# Antibody Fv variants against CutA

The target is the divalent-cation tolerance protein CutA from the TACK group.

Target sequence: MLGTYTVILITVPTREEALKISRDLLEKKLIACINILDNVHSLYWWKGKIEEGKELLLVIKTRLDLFEKVLESVKRLHSYEVPEVIALPIIAGNRDYLKWIDESVEA

Starting Fv, numbered sequentially along each chain: VH: EVQLVESGGGLVQPGGSLRLSCAASGFTLRKFIIHWVRQAPGKGLEWVAYIIVKTGDTSYADSVKGRFTISADTSKNTAYLQMNSLRAEDTAVYYCARDKMLFRFSKIPSYWGQGTLVTVSS VL: DIQMTQSPSSLSASVGDRVTITCRASQSIYNFLAWYQQKPGKAPKLLIYSASRLYSGVPSRFSGSRSGTDFTLTISSLQPEDFATYYCQQSEDTPLTFGQGTKVEIK

Folding the sequences together gives this model.
Amino acid sequence: MLGTYTVILITVPTREEALKISRDLLEKKLIACINILDNVHSLYWWKGKIEEGKELLLVIKTRLDLFEKVLESVKRLHSYEVPEVIALPIIAGNRDYLKWIDESVEA
Amino acid sequence: EVQLVESGGGLVQPGGSLRLSCAASGFTLRKFIIHWVRQAPGKGLEWVAYIIVKTGDTSYADSVKGRFTISADTSKNTAYLQMNSLRAEDTAVYYCARDKMLFRFSKIPSYWGQGTLVTVSS
Amino acid sequence: DIQMTQSPSSLSASVGDRVTITCRASQSIYNFLAWYQQKPGKAPKLLIYSASRLYSGVPSRFSGSRSGTDFTLTISSLQPEDFATYYCQQSEDTPLTFGQGTKVEIK
């Protein structure tokens, strides 16, 4: 069902920050699963120039109605003033996997 | 103008302790990464530690882990390096430096203080 | 840890000479390399970041380039104020590491 489940993408500057955020969100039962992708080469606009950085990408699976709680925790733990935290709707999925998401996060 | 001023260096015996200060002006410390980089007399540069001031997250060189602690006091706009269990090989000029600020941190020390000398000798 | 091997350790040159200093990383660091200039009794100054980007206020006679894990700092026409020691530094991973330095002396 569109809008029930989500993938949340977050970029972080260090592995330590990735792990702190991941553990916090899992311990609070705000997310079911998180993948940590290392060695992300980021290119972005900054003050009229294309700048570069090395980051990690967090790929979260959870319910969309938990997004604001996830965002609140991420903003508290994230070192950037304006962190990238964006949600994508899961439009279809393995029903057993989606059921597992429901069972793994807070009611 | 961006300025960093180190202080607290001096002569200390092996096994002793010192606390270095890095007073910042012209920018808000909380928004940045602060580094400590040292240089032994006649030698090259060695990165010591950084702190992401907003979160308090730190990273240390293996040579100082467990002995040195980097911290910051945003109310005083000052970073610190607490150095314990000092050894002769810790003798160096200690620089603090601000990261090159980008929307995403670069981990490139770009604004440097003038350094403070720490001598560890009997 | 990522080791940065800098060569030569020293060189002698005359005003107006083209000077080339190299730095090799022990593993891929992409473009995450900076160059610094240090004069005796002074703090280092950032010259180049992201392998080839000129830092604000740095003269255009300084340039940086990358080929794989090999990085080059070039001074196209050496000036009297360029006699100094030069360091490379990688920012791909912690611990952050510097090359051992290259001293540029007057011939």

All structures and binding changes here are computer predictions, not laboratory measurements.

## Heavy p.Met101Leu

With heavy p.Met101Leu in CDR-H3, computed binding drops sharply. The methionine only grazes target Trp46, yet the leucine variant cannot be placed reliably on the target. So small a contact does not explain so large a loss. The starting design remains the parent sequence.

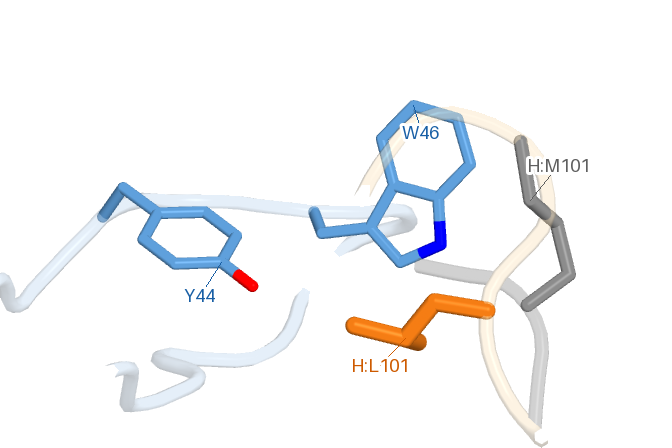
Heavy p.Met101Leu is overlaid on the earlier pose near target Tyr44 and Trp46, with the old side chain gray, the new one orange and target residues blue. These views use one predicted model apiece and draw its polar contacts as dashes; the text follows the consensus of the predictions, so the two can differ.

## Heavy p.Phe105Ser

The CDR-H3 variant heavy p.Phe105Ser is expected to be a weaker binder. Phenylalanine rests against target Ser79 and Tyr80, while the serine variant has no dependable pose. A small polar side chain probably cannot replace that nonpolar surface, and phenylalanine stays.

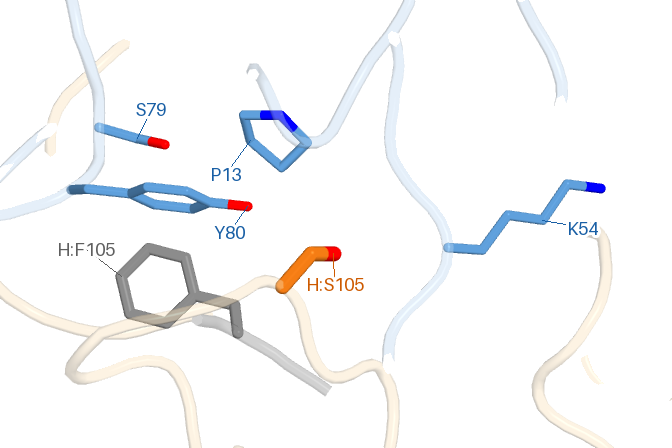
Heavy p.Phe105Ser is shown with target Pro13, Lys54, Ser79 and Tyr80.

## Heavy p.Ile52Leu

Heavy p.Ile52Leu in CDR-H2 leaves computed binding about the same. Isoleucine just reaches target Ser79, whereas leucine sits against both Thr14 and Ser79. The closer fit brings no evident benefit, so the change is not kept.

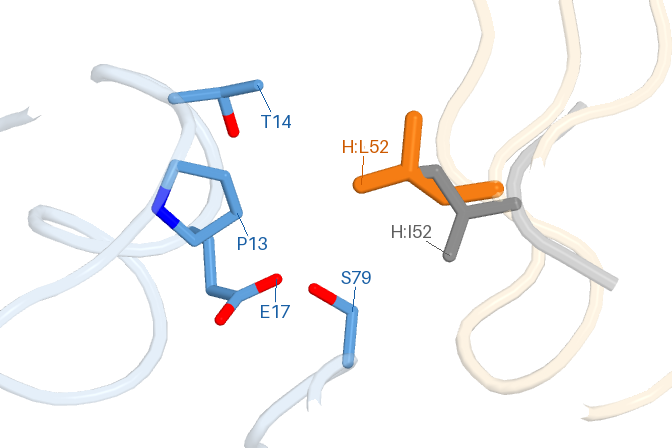
Heavy p.Ile52Leu appears beside target Pro13, Thr14, Glu17 and Ser79.

## Heavy p.Asp57Glu

Computed binding goes up with heavy p.Asp57Glu in CDR-H2. Aspartate forms a salt bridge with target Lys20 but lies near the like charge of Glu17. Glutamate gives up that bridge, hydrogen-bonds to target Thr14 and lies against Thr14 and Glu16.

Its extra methylene plausibly provides the reach for these contacts, which seem to outweigh having target Glu16 and Glu17 nearby. Elsewhere, light Arg53 now meets target Lys49. This variant becomes the parent sequence.

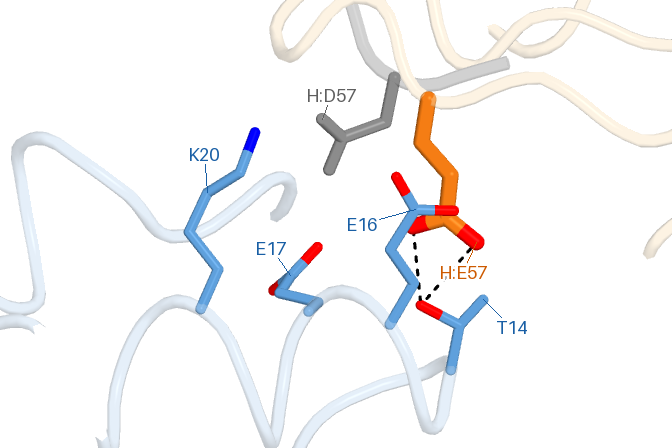
Heavy p.Asp57Glu is shown among target Thr14, Glu16, Glu17 and Lys20.

## Heavy p.Ser106Arg

Heavy p.Ser106Arg in CDR-H3 lowers computed binding. Neither residue makes a lasting target contact, but the neighbours shift. Heavy Met101 gains target Ser79 and Tyr80, heavy Leu102 trades target Glu51 for a backbone hydrogen bond with Glu81, and heavy Arg104 loses target Thr11 and Tyr80. The bulky arginine may disturb how the loop sits, and serine is retained.

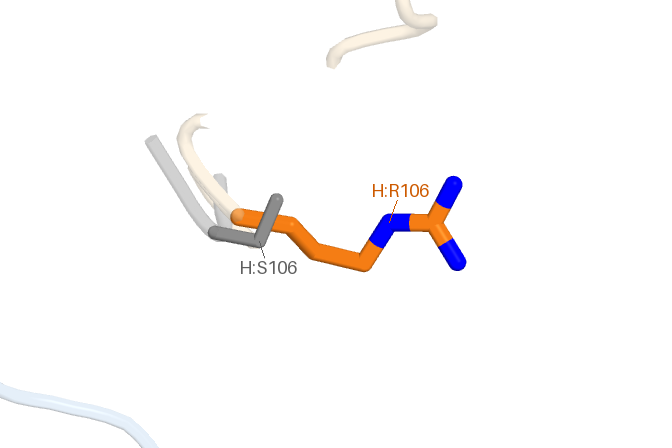
Heavy p.Ser106Arg is shown with no target residue close enough to draw.

## Light p.Arg53Lys

With light p.Arg53Lys in CDR-L2, the Fv is expected to be a stronger binder. Both residues hydrogen-bond to the backbone of target Ile50 and form a salt bridge with Glu51. Arginine also presses against the positively charged target Lys49, which lysine avoids. Keeping the attraction while shedding the repulsion is the likely advantage. The change joins the parent sequence.

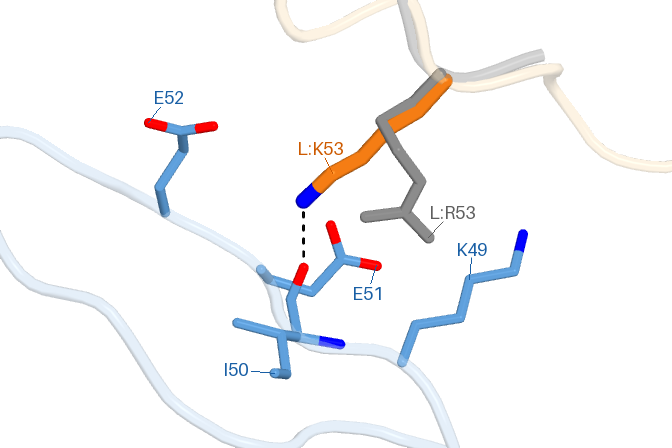
Light p.Arg53Lys appears with target Lys49, Ile50, Glu51 and Glu52.

## Heavy p.Lys107Tyr

Computed binding holds steady after heavy p.Lys107Tyr in CDR-H3. Either side chain only brushes target Pro13 and Thr14, which may explain the tolerance. A new salt bridge from heavy Lys54 to target Glu81 brings no net gain, and the parent sequence stands.

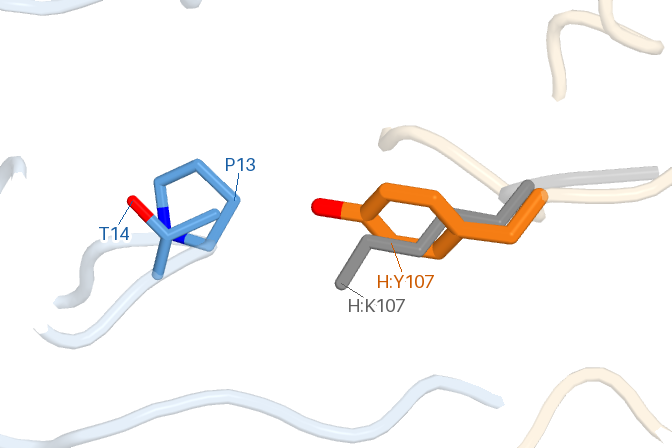
Heavy p.Lys107Tyr is shown near target Pro13 and Thr14.

## Heavy p.Tyr50Phe

Heavy p.Tyr50Phe in CDR-H2 makes little difference to computed binding. Removing the hydroxyl ends a marginal contact with target Thr14, which apparently contributes little. The change is not carried forward.

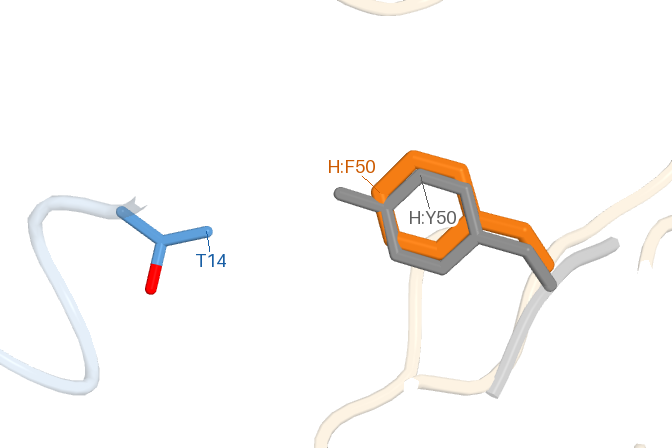
Heavy p.Tyr50Phe is drawn with target Thr14.

## Light p.Phe32Gly

Light p.Phe32Gly in CDR-L1 is expected to give a much weaker binder. The ring covers target His41, Glu52, Gly53 and Lys54, all in strands, and glycine has no side chain to fill that space. Heavy Leu102 and Phe103 also lose contacts, as does heavy Arg104 with target Glu84, suggesting that the ring helps seat the whole Fv. New contacts from light Tyr30 and Asp93 do not compensate, so phenylalanine stays.

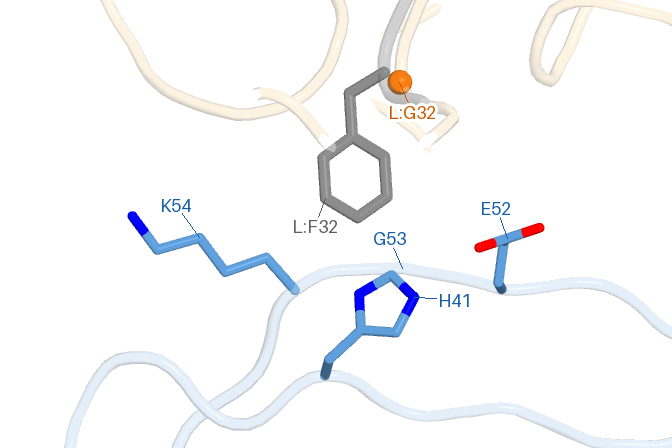
Light p.Phe32Gly is shown with target His41, Glu52, Gly53 and Lys54.

## Heavy p.Lys31Ser/p.Met101Leu/p.Ser106Arg

Computed binding falls steeply with heavy p.Lys31Ser/p.Met101Leu/p.Ser106Arg. In CDR-H1, serine keeps only a trace of the lysine's contact with target Glu81. Heavy Leu101 lies against target Ser79 and Tyr80, and heavy Arg106 skims target Glu52, while the loop between them loses contacts with target Glu51, Tyr44 and Tyr80.

Both CDR-H3 changes are unfavorable alone, although their shares here cannot be separated. The variant is discarded.

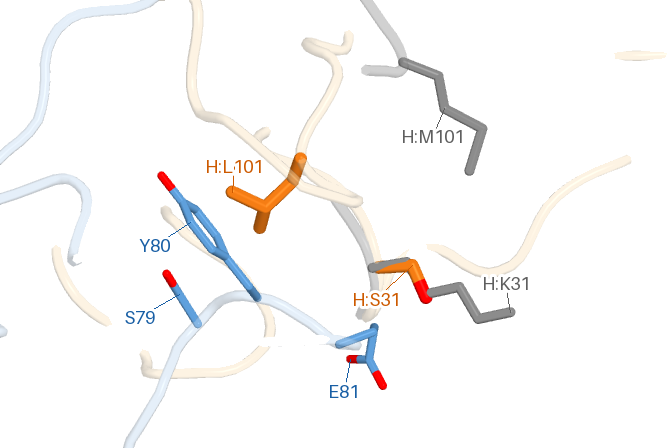
Heavy p.Lys31Ser/p.Met101Leu is shown near target Ser79, Tyr80 and Glu81, with the old binder overlaid on the new pose.

## Heavy p.Glu57Arg / light p.Lys53Glu/p.Glu92Thr

Combining heavy p.Glu57Arg with light p.Lys53Glu/p.Glu92Thr sends computed binding far down. In the parent sequence, heavy Glu57 hydrogen-bonds to target Thr14, light Lys53 pairs with target Glu51, and light Glu92 in CDR-L3 pairs with target Lys54. The variant has no reliable pose. Reversing one paired charge and removing the other could well be costly, but no single change can be blamed, and none is kept.

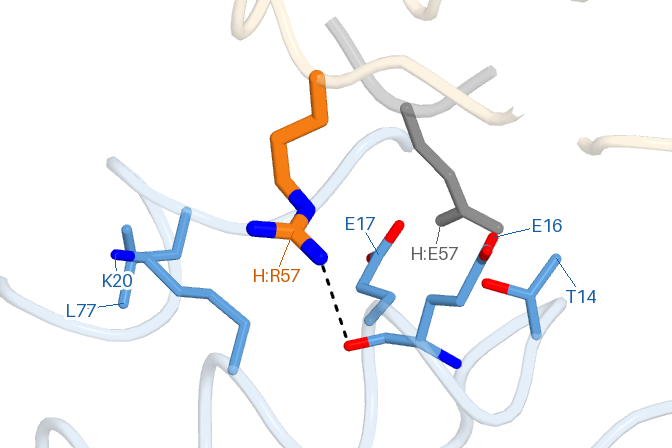
Heavy p.Glu57Arg appears with target Thr14, Glu16, Glu17, Lys20 and Leu77.

## Heavy p.Tyr50Arg/p.Phe105Ile / light p.Leu54Thr

Heavy p.Tyr50Arg/p.Phe105Ile with light p.Leu54Thr is expected to bind about as well as the parent sequence. Heavy position 50 still only brushes target Thr14, as light position 54 in CDR-L2 does target Lys49. Heavy Ile105 keeps target Tyr80 but lets go of Pro13 and Ser79, and light Lys53 gains a salt bridge with target Glu52. The effects may be small or may cancel, and the set is not adopted.

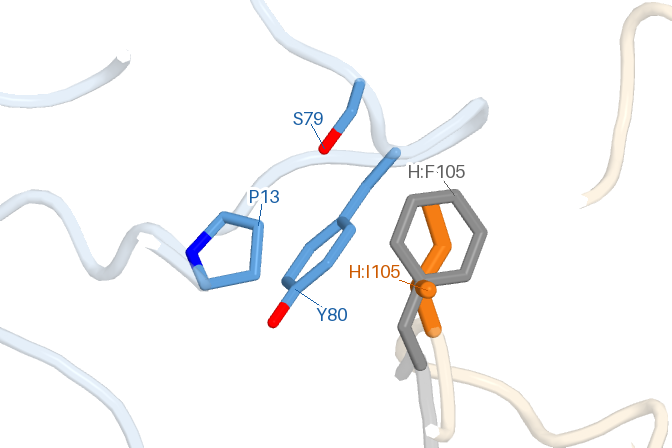
Heavy p.Phe105Ile is shown beside target Pro13, Ser79 and Tyr80.

## Heavy p.Phe105Leu

Heavy p.Phe105Leu leaves computed binding essentially unchanged. Like isoleucine, leucine retains target Tyr80 while losing Pro13 and Ser79. Given the loss with serine, this suggests that the position needs hydrophobic bulk, though not necessarily a ring. The parent sequence keeps phenylalanine.

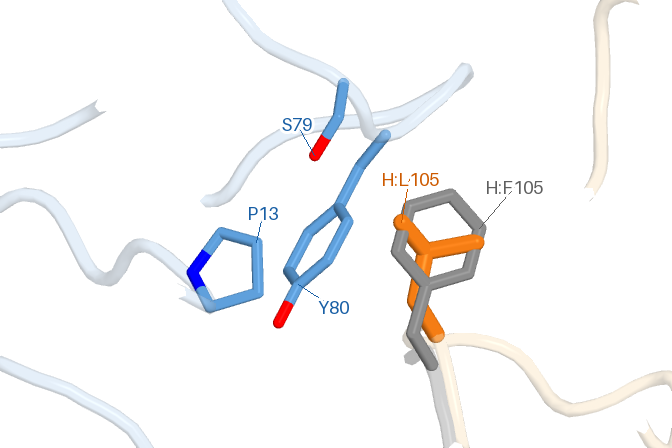
Heavy p.Phe105Leu is drawn with target Pro13, Ser79 and Tyr80.

## Heavy p.Glu57Asp/p.Asp99Gln/p.Leu102Lys

A much weaker binder is expected from heavy p.Glu57Asp/p.Asp99Gln/p.Leu102Lys. Heavy Asp57 swaps the hydrogen bond to target Thr14 for the earlier Lys20 salt bridge. In CDR-H3, position 99 has no stable target contact either way, while position 102 moves from target Glu51 to Trp46 and the Glu81 backbone.

Heavy Phe103 loses target Tyr44, and heavy Phe105 loses target Ser79. The loop's altered charge may reshape it, but the causes are entangled. All three changes are dropped.

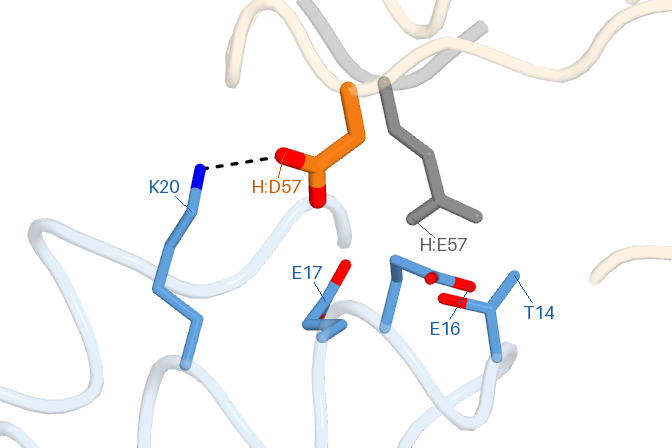
Heavy p.Glu57Asp appears among target Thr14, Glu16, Glu17 and Lys20.

## Heavy p.Leu102Tyr/p.Lys107Tyr / light p.Glu92Asp

Heavy p.Leu102Tyr/p.Lys107Tyr with light p.Glu92Asp raises computed binding. Where leucine meets target Glu51, heavy Tyr102 lies against target Trp46 and Glu81, a mixed aromatic and polar surface that should suit tyrosine. Heavy Tyr107 hydrogen-bonds to the backbone of target Pro13, and light Asp92 preserves the salt bridge and other contacts with target Lys54.

Nearby, heavy Lys100 gains a salt bridge with target Glu51 and heavy Met101 settles against target Tyr44 and Trp46, although heavy Phe103 loses target Val82. Heavy p.Lys107Tyr is neutral alone and the other changes are not isolated, so the credit belongs to the set. It becomes the parent sequence.

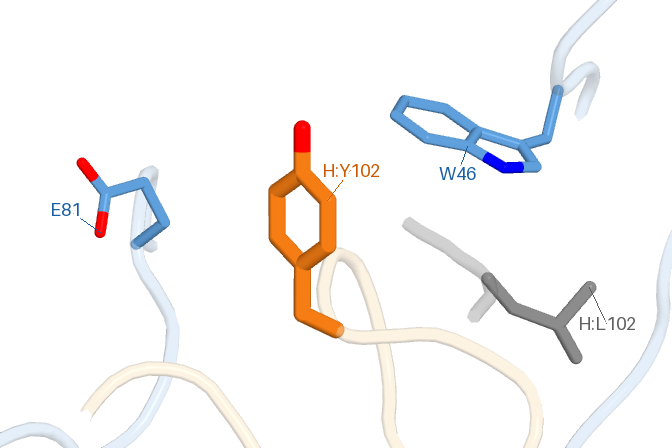
Heavy p.Leu102Tyr is shown with target Trp46 and Glu81, with the old binder overlaid on the new pose.

## Heavy p.Tyr102Phe/p.Tyr107His / light p.Tyr49Arg

Computed binding goes down sharply for heavy p.Tyr102Phe/p.Tyr107His with light p.Tyr49Arg. Heavy Phe102 keeps target Trp46 and Glu81 and adds Val82, but heavy His107 loses the bond to target Pro13. In the framework, light Arg49 replaces tyrosine's hydrogen bond and packing at target Glu51 with a salt bridge, bringing a positive charge near target Lys49.

Heavy Lys100 and Met101 also lose their newly gained contacts. Repulsion and a shifted loop may both contribute, and the variant is set aside.

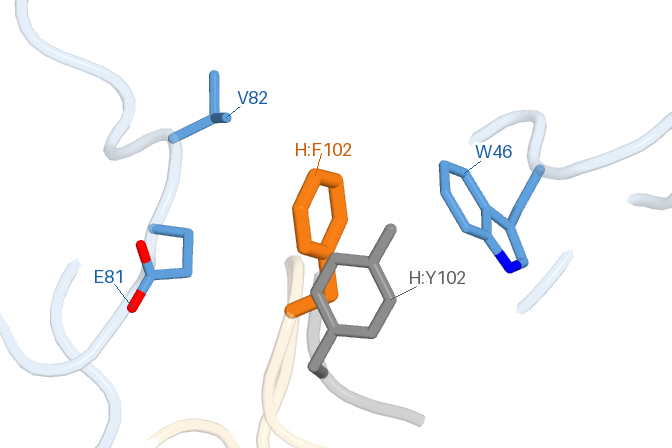
Heavy p.Tyr102Phe appears beside target Trp46, Glu81 and Val82.

## Heavy p.Arg104Ser

The CDR-H3 variant heavy p.Arg104Ser is expected to be a far weaker binder. Arginine lies along target Tyr44, Glu55 and Tyr80 and forms salt bridges with Glu55 and Glu84. Serine still meets Tyr44 and Glu55 and hydrogen-bonds to the target Lys54 backbone, but loses Tyr80 and the bridges.

Heavy Lys100 again loses target Glu51, and heavy Met101 loses target Tyr44 and Trp46. This acidic, aromatic site appears to need arginine's length and charge, and arginine stays.

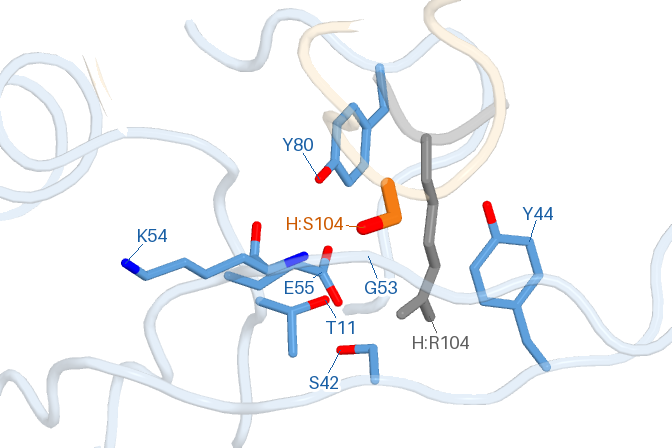
Heavy p.Arg104Ser is shown with target residues including Tyr44, Lys54, Glu55 and Tyr80.

## Heavy p.Glu57Asp

On its own, heavy p.Glu57Asp brings computed binding down. Aspartate regains the salt bridge with target Lys20 and remains near Glu16 and Glu17, but loses Thr14. This mirrors the forward change and supports the inference that reaching Thr14 matters more than that bridge. Glutamate is retained.

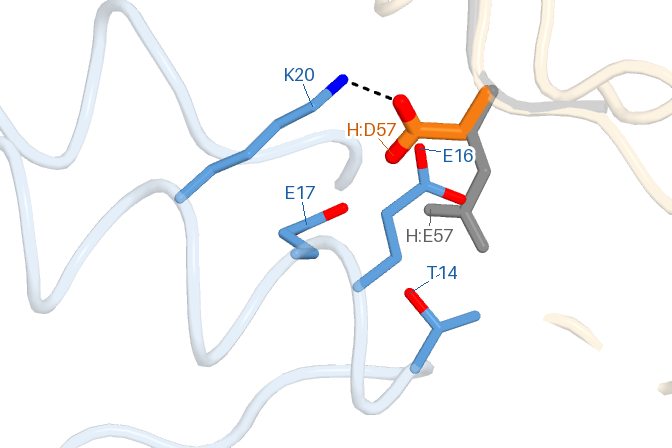
Heavy p.Glu57Asp is drawn with target Thr14, Glu16, Glu17 and Lys20.

## The final design and what CutA wants from a binder

The best design carries heavy p.Asp57Glu/p.Leu102Tyr/p.Lys107Tyr and light p.Arg53Lys/p.Glu92Asp. It is expected to be a much stronger binder than the starting Fv, and its interface is predicted with moderate confidence.

Final sequence: VH: EVQLVESGGGLVQPGGSLRLSCAASGFTLRKFIIHWVRQAPGKGLEWVAYIIVKTGETSYADSVKGRFTISADTSKNTAYLQMNSLRAEDTAVYYCARDKMYFRFSYIPSYWGQGTLVTVSS VL: DIQMTQSPSSLSASVGDRVTITCRASQSIYNFLAWYQQKPGKAPKLLIYSASKLYSGVPSRFSGSRSGTDFTLTISSLQPEDFATYYCQQSDDTPLTFGQGTKVEIK

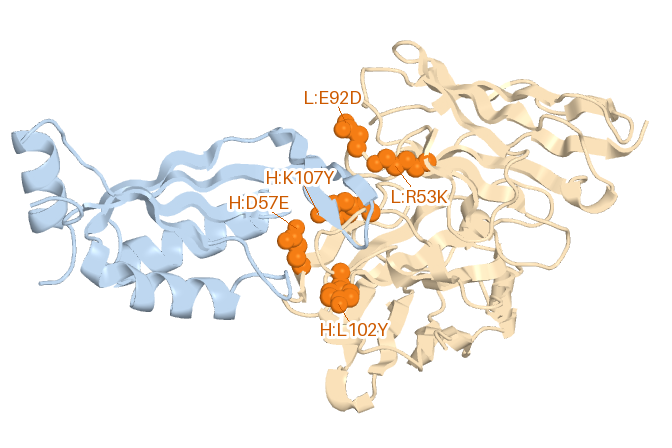
The whole final complex has the target in pale blue, the binder in pale orange and side chains that differ from the start as orange spheres.

The predictions favor two anchors: a long, positive heavy Arg104 reaching target Glu55 and Glu84, and a broad light Phe32 covering the target strands. Around them, they favor methionine over leucine at heavy 101, hydrophobic bulk at heavy 105 against target Tyr80, and glutamate at heavy 57 to reach target Thr14. At light 53 they prefer lysine, which avoids target Lys49 and pairs with target Glu52 in the final model.

Tyrosines at heavy 102 and 107 and aspartate at light 92 are favored as a set, facing target Trp46, Pro13 and Lys54 respectively. Heavy 50 and 52 tolerate the changes tried.

The predictions argue against shrinking either anchor, or placing serine at heavy 105 or arginine at heavy 106. More tentatively, since the evidence comes from combined changes, they disfavor breaking the light chain's salt bridges or adding positive charge beside target Lys49.